# Mutating a nanobody against Streptococcus suis SSU05_1322

The target was the UPF0346 protein SSU05_1322 from Streptococcus suis.

Target sequence: MRRSFYSWLMTQRNPKSNEPVAILADYAFDESDFPKQSDNFDEVSRFLEESASFAFSMSDFDAIWEDYLGH

Starting nanobody, numbered sequentially along the chain: QVQLVESGGGLVQAGGSLRLSCAASGRTEVVVVVGWFRQAPGKEREIVGAINWKDGRTYYADSVRGRVTISRDYAQNTVYLQMNSLKPEDTAVYYCAAAYYWTRRSVSNAEKYWYWGQGTQVTVSS

Computed backbone of the complex, before any changes:
């Protein structure tokens, strides 16, 4: 079935990029409490809102999630 | 591209005050955190404090709490470190640094800061 968001996100790591997906991947890699088994948008979204502040917007996160769903 | 340039360092008498500036340029919209670090001779680099560009929230290391204030001028893309009641042990090279995200664990961790200034020397004489 669909792999978890974290599993997909780790394929997006790029230490030379400041694009939203690369920043999120860098954060998630070092965040031990990240919900690594989740494929649920609300669960991941709520975790991020409680755990970190990012420069990218909610619409950027929506775009990242859409990319995940398409793969 | 984010460039950071510190200024305002120098020689000051114990008990005195000094204001350091960190001017940011380039793609500053990706920056969430500006932090101030310092490194004394023979010691490791340590956090002094940090400010969240988005909400103005600040963090201060215990060693300087009550003696320093970090503030931001949005119009000038500049962060200030105001240091008061300076002591000889505050002598160090002071660096500003910028990071992409703010968490409890990341704010004091120099490895999470992506961009660094060249540093400015502060010397406190007794």
């Amino acid at each position: 079935m669909r792999r978890s968001f974290y599993s997909w996100l780790m394929t997006q790591r790029n230490p030379k990029s400041n694009e939203p997906v690369a920043i999120l991947a860098d954060y998630a890699f070092d965040e031990s409490d990240f919900p690594k088994q989740s494929d649920n948008f609300d669960e991941v979204s709520r975790f991020l809102e409680e755990s970190a502040s990012f420069a990218f917007s909610m619409s950027d996160f929506d775009a990242i999630w859409e990319d995940y769903l398409g793969h | 591209q984010v460039q950071l340039v510190e200024s305002g360092g120098g020689l000051v008498q114990a008990g005195g005050s000094l204001r350091l500036s960190c001017a940011a340029s380039g793609r500053t919209e990706v920056v969430v955190v500006v932090g101030w670090f310092r490194q004394a001779p023979g010691k490791e680099r340590e956090i002094v404090g940090a400010i969240n560009w988005k909400d103005g929230r600040t963090y201060y290391a215990d060693s300087v709490r009550g003696r320093v204030t970090i503030s931001r001028d949005y119009a000038q893309n500049t962060v200030y470190l105001q240091m008061n009641s300076l002591k000889p042990e505050d002598t160090a090279v002071y660096y500003c640094a910028a990071a992409y995200y703010w968490t409890r664990r990341s704010v004091s961790n120099a490895e999470k800061y992506w961009y660094w200034g060249q540093g400015t020397q502060v010397t406190v004489s007794s």

Every structure and binding outcome described here was predicted by computation, and none was measured.

## Step 1: Y101A/W102D

In the binder's CDR3, Y101 hydrogen-bonded to target D26 and lay against target Y27 and F54, while W102 made a backbone-to-backbone hydrogen bond with target S53. With both mutations, the binder was predicted to bind worse than the starting design, which remained the template. The variant could not be placed reliably on the target. Losing the tyrosine was a plausible cause, but the two changes could not be separated.

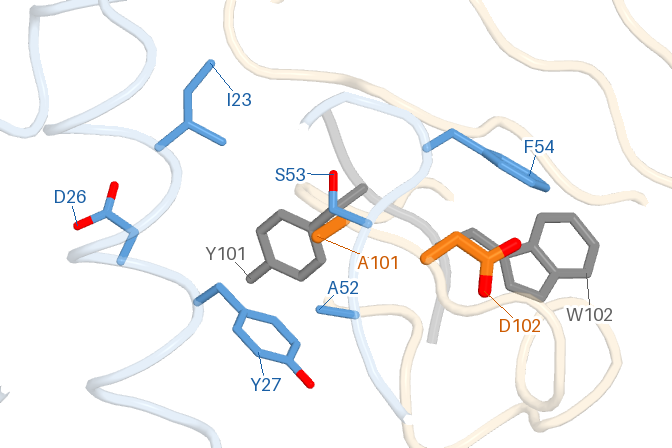
Y101A/W102D is shown with old side chains in gray, new ones in orange, and target residues including D26, Y27, S53 and F54 in blue. Here and below, any dashes link polar atoms that lie close in one sampled model; only those that persist from model to model count as bonds in the text.

## Step 2: Y101S

Here only binder Y101 changed, trading the side chain that met target D26, Y27 and F54 for a serine. Binding was expected to be poorer, and the template was kept. No dependable bound arrangement emerged. Serine retains a hydroxyl, but it was probably too short to reach the aspartate or cover the aromatic pair.

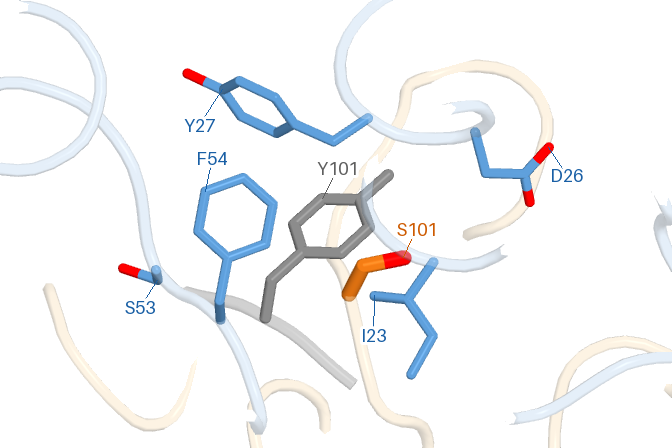
Y101S is shown with target I23, D26, Y27, S53 and F54.

## Step 3: N52R/Y101L

Binder N52, in CDR2, only grazed target S53, whereas Y101 engaged target D26, Y27 and F54. The prediction for the double mutant was a loss relative to the template, and its position on the target was uncertain. Leucine is hydrophobic but offers neither a ring nor a hydroxyl, which may have mattered, although the bulky arginine could also have contributed.

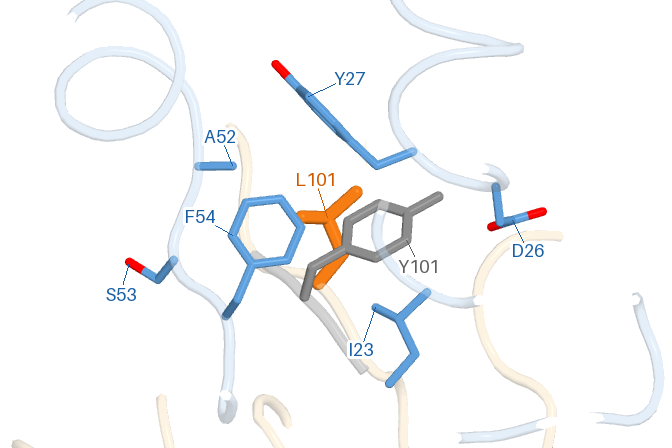
Y101L is shown with the variant laid onto the earlier design's pose, near target D26, Y27 and F54.

## Step 4: V32W

Binder V32, in CDR1, rested against target S53, F54 and A55. With tryptophan there, the binder was predicted to bind worse, so the mutation was dropped. The modelling gave no trustworthy complex. A likely reading is that this target loop sat too close to leave room for an indole ring.

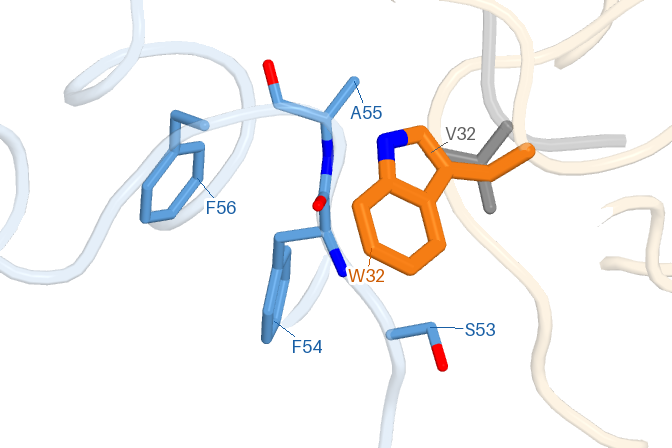
V32W is shown beside target S53, F54, A55 and F56.

## Step 5: Y101K

Lysine replaced binder Y101, the partner of target D26, Y27 and F54. Computed binding was poorer, and the template stood. The variant found no convincing placement. Although lysine could in principle pair with the aspartate, a flexible charged chain apparently could not substitute for a flat ring carrying a hydroxyl.

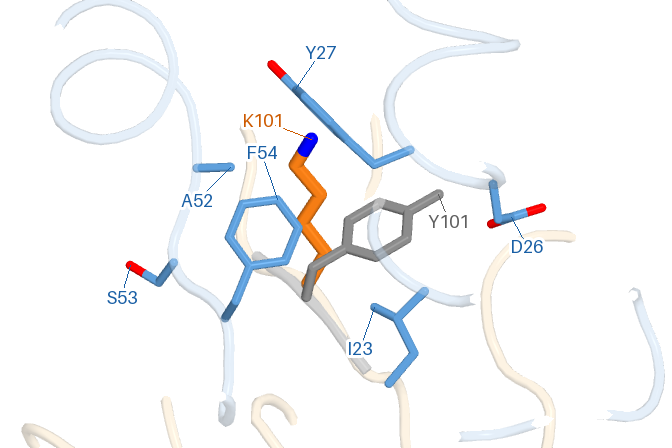
Y101K is shown with the variant overlaid on the earlier design's pose, near target D26, Y27 and F54.

## Step 6: V32A

This mutation trimmed binder V32, which contacted target S53, F54 and A55, to a methyl side chain. The result was a large predicted gain, and the variant became the template. A32 still lay against target F54, and binder N52 gained a hydrogen bond to target S53. Together with the tryptophan result, this suggested that a small residue let the target loop settle more comfortably against the binder.

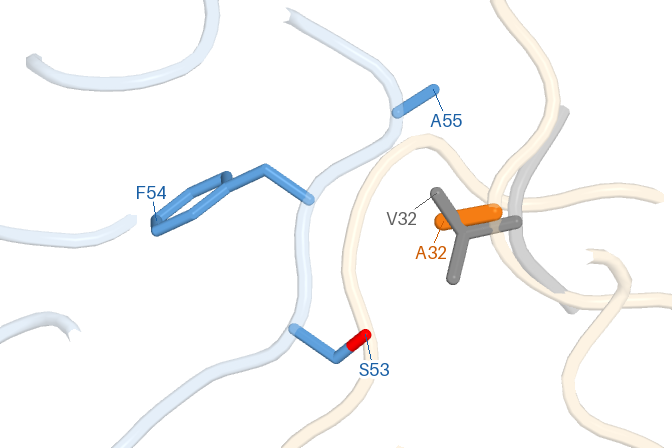
V32A is shown with target S53, F54 and A55.

## Step 7: V30I

Binder V30, in CDR1, made only glancing contact with target N18 and A55. With isoleucine, the binder was predicted to bind about equally well, and the template kept its valine. I30 did rest against target N18, but a little extra hydrocarbon beside a polar side chain presumably added little.

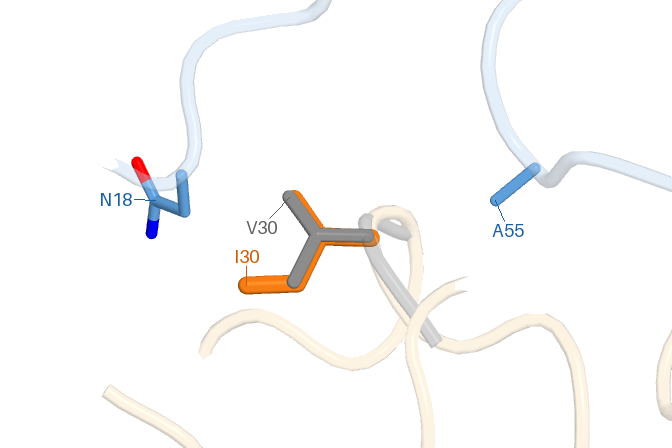
V30I is shown with target N18 and A55.

## Step 8: K54F

In the template, binder K54 in CDR2 hydrogen-bonded to the backbone of target A55. With phenylalanine, binding was expected to be poorer, and the lysine stayed. The new ring leaned on target A55 but had no donor to offer its backbone, so nonpolar contact seemingly did not repay the lost bond.

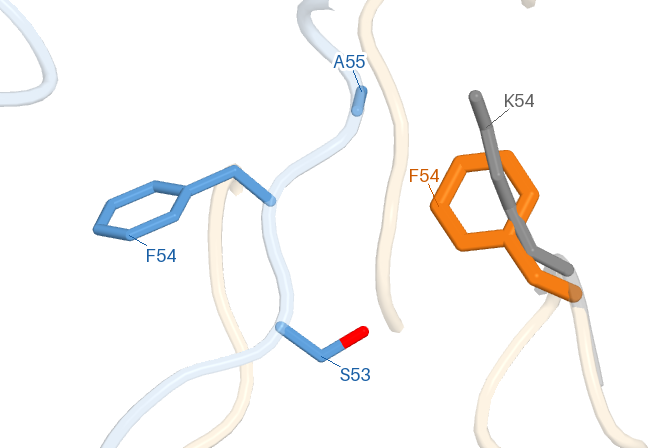
Binder K54F is shown with target S53, F54 and A55.

## Step 9: R105K

Binder R105, in CDR3, formed a salt bridge with target E31. The lysine variant came out at parity in predicted binding and was not adopted. K105 merely brushed target S32, and binder W114 lost its contact with target P15. These losses did not explain the even outcome, though they suggested that the salt bridge was dispensable.

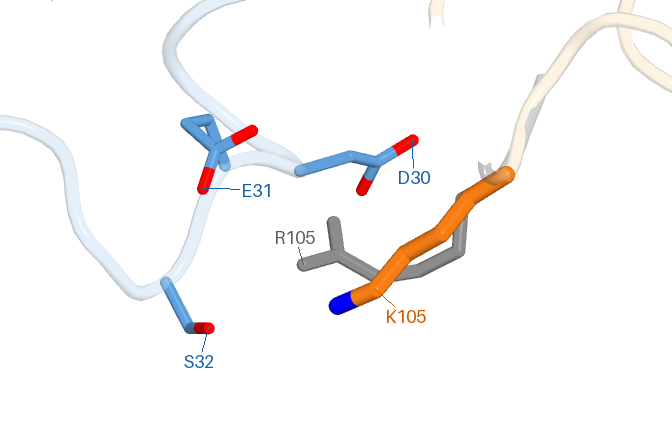
R105K is shown with target D30, E31 and S32.

## Step 10: W114Q

Binder W114, late in CDR3, sat against target P15. With glutamine, the binder was predicted to bind about as well as before, leaving the template unchanged. Q114 had no lasting contact with the target, while binder V30 settled against target N18. Either the tryptophan contributed little, or the new contact offset its loss.

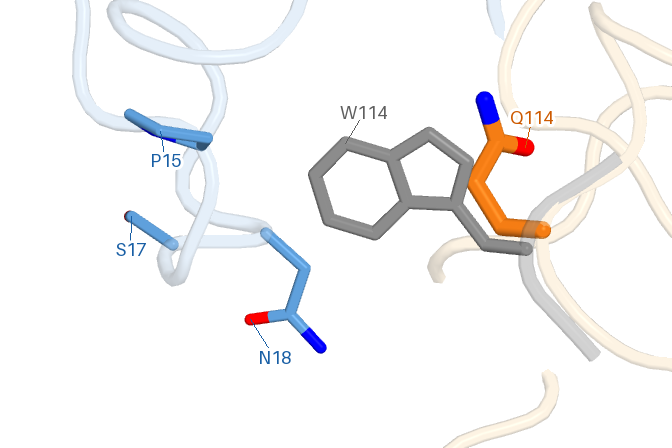
W114Q is shown with target P15, S17 and N18.

## Step 11: T103S

Binder T103, in CDR3, touched target Y27 and A52. With serine, modelled binding was better, and T103S joined V32A in the template. S103 kept the contact with target Y27, while binder R105 now lay along target E31 and hydrogen-bonded to target S32. Removing threonine's methyl branch may have let this stretch of CDR3 fit more closely.

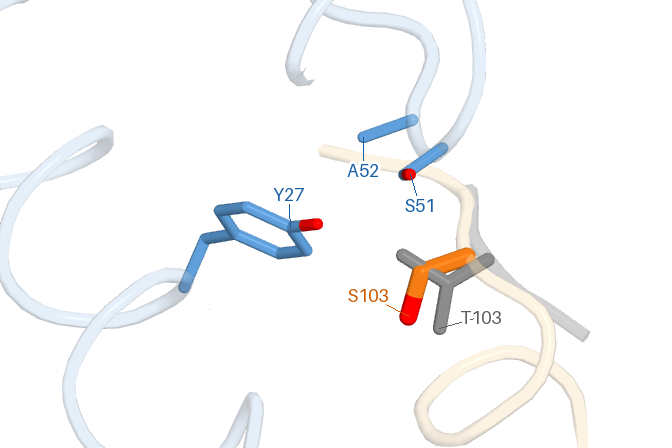
T103S is shown with target Y27, S51 and A52.

## Step 12: E111S

Binder E111, in CDR3, had no persistent contact with the target. The prediction for the serine variant was parity with the template, so it was not carried forward. S111 did not engage the target either, which probably explained why removing the charge made so little difference.

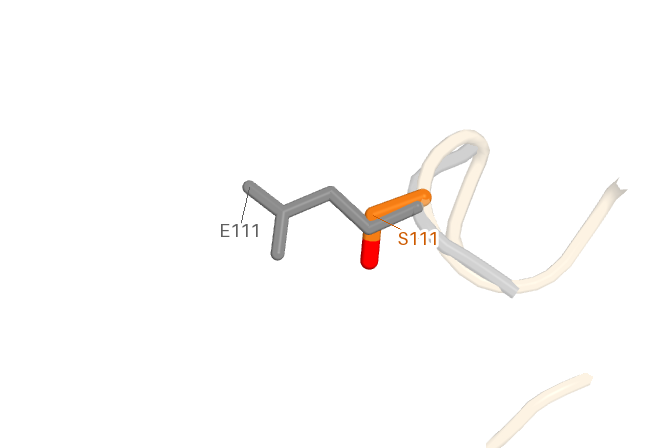
E111S is shown with no target residue near enough to draw.

## Step 13: Y100D

Binder Y100, in CDR3, lay against target N18 and I23. With aspartate, the binder was predicted to bind far worse, and the tyrosine was retained.

D100 still touched target I23, hydrogen-bonded to target N18 and paired its backbone with that of target A55. Binder W102 gained contact with target S53, and binder Y115 bonded to target N18. However, binder Y101 lost both its hydrogen bond and its packing with target D26. The added contacts probably could not make up for removing one ring and disturbing its neighbour, and a negative charge may also have suited this acidic site poorly.

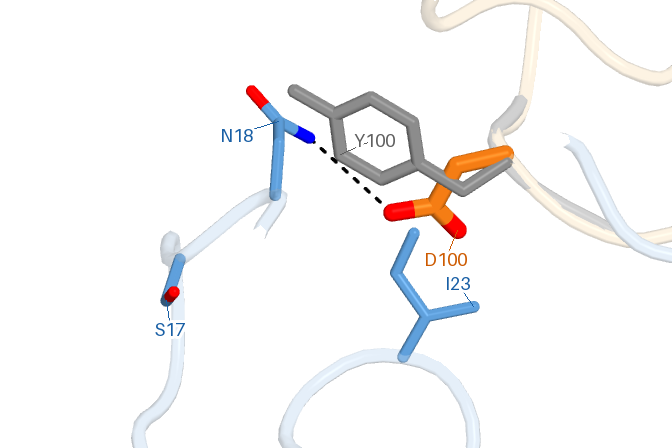
Y100D is shown with target S17, N18 and I23.

## Step 14: V31I

Binder V31, in CDR1, only skimmed target A55. With isoleucine, binding was expected to be comparable, and the template stayed as it was. I31 made the same marginal contact, so the extra carbon apparently found nothing useful to fill.

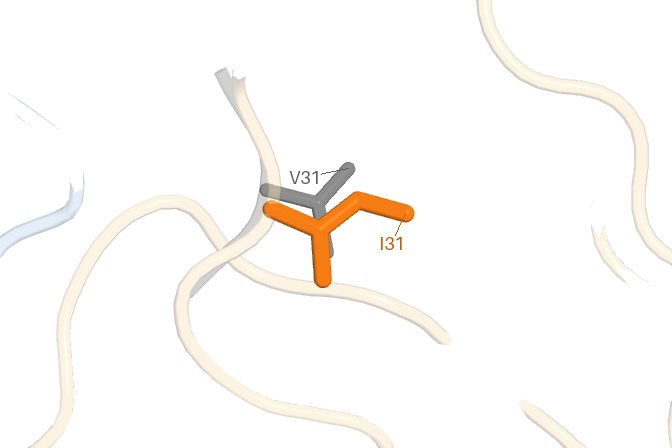
V31I is shown with no target residue within drawing distance.

## Step 15: Y101T

In this template, binder Y101 nestled among target I23, D26, Y27 and F54 and hydrogen-bonded to D26. The threonine variant gave a large predicted loss and was discarded. No reliable complex was obtained. As with the earlier replacements, the simplest inference was that the site needed tyrosine's combination of reach, aromatic surface and hydroxyl.

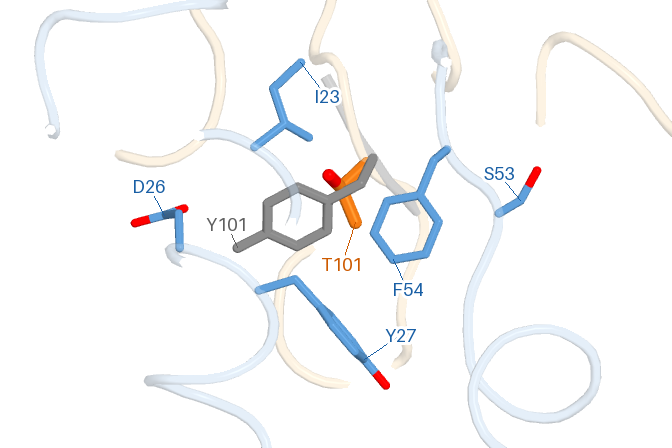
Y101T is shown with target I23, D26, Y27, S53 and F54.

## Step 16: V30I/W53T

Binder V30 lightly touched target N18 and A55, while binder W53, in CDR2, had no stable target contact. With both mutations, the binder was predicted to bind better, and the pair entered the template. I30 made the same light contacts and T53 held none steadily, so the contacts did not explain the gain. V30I had been neutral on an earlier template, but W53T was never tried alone, and the credit belonged to the pair.

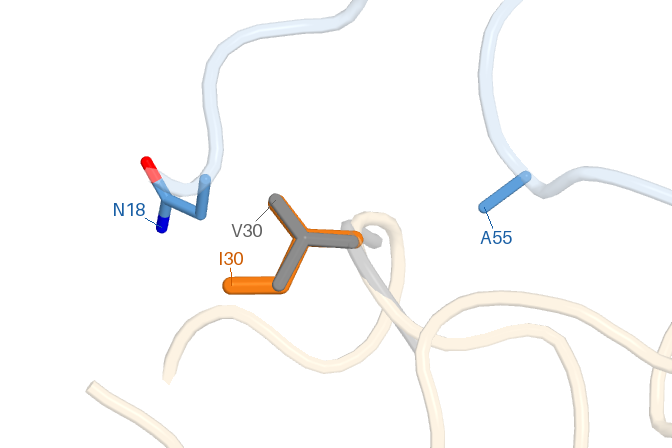
V30I is shown beside target N18 and A55.

## Step 17: S108P/N109D

Neither S108 nor N109, both in the binder's CDR3, kept regular contact with the target. With the two replaced, computed binding was far poorer, and neither mutation was kept. The new residues made no steady contact either, yet the interface shifted. Binder R104 gained packing and a backbone hydrogen bond with target S51, and binder I30 pressed against target N18. Meanwhile binder S103 lost its packing on target Y27, R105 its hydrogen bond to target S32, and W114 its packing on target K16. The pattern suggested a reshaped CDR3.

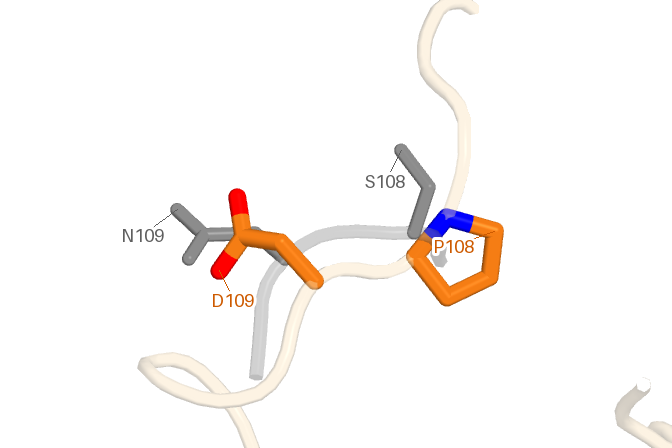
S108P/N109D is shown with no target residue close enough to include.

## Step 18: S108P

Binder S108, which lacked a steady target contact, was changed to proline on its own. The result was a large predicted loss, and the template was retained. P108 did not engage the target, but the same new contacts appeared at binder I30 and R104, and the same ones vanished at S103 and R105. Proline was therefore sufficient for a large drop, probably because its ring restricted the backbone and altered how CDR3 met the target.

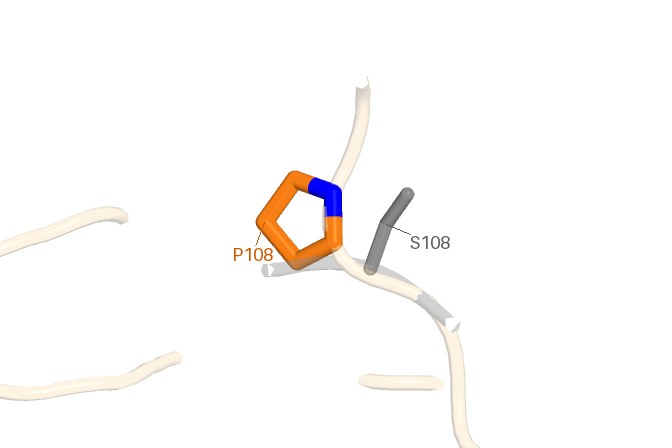
S108P is shown with no target residue near enough to appear.

## The best design and what the predictions favored

The best design carried V30I/V32A/W53T/T103S. It was predicted to bind far better than the starting nanobody, with a confidently modelled interface.

Final sequence: QVQLVESGGGLVQAGGSLRLSCAASGRTEIVAVVGWFRQAPGKEREIVGAINTKDGRTYYADSVRGRVTISRDYAQNTVYLQMNSLKPEDTAVYYCAAAYYWSRRSVSNAEKYWYWGQGTQVTVSS

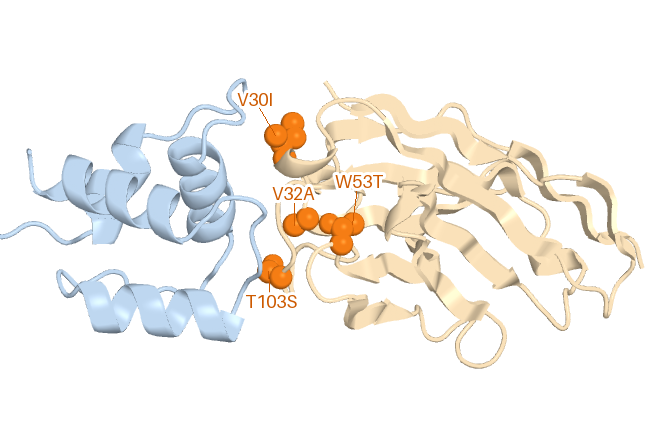
The whole final complex is shown with the target in pale blue, the binder in pale orange, and side chains that differ from the start as orange spheres.

The predictions favored an aromatic centre in CDR3, with binder Y100 against target N18 and I23, and binder Y101 against target Y27 and F54 while hydrogen-bonding to D26. Around it they favored small side chains: alanine at binder position 32, facing target F54 and A55, and serine at 103, facing target Y27. Target S53 was held by hydrogen bonds from binder N52 and the W102 backbone.

Basic residues complemented the target's acidic patch, with binder R105 bridging to target E31 and D33, and binder K112 to target D26 and D30. Lysine was tolerated at binder position 105, while 112 was never varied. The mutations tried at binder positions 31, 111 and 114 mattered little, and I30 with T53 helped as a pair.

On the binder, the predictions argued against replacing Y101, putting aspartate at 100, crowding position 32, exchanging K54 for phenylalanine, or placing proline at 108, where a residue with no steady target contact still appeared to shape the binding loop.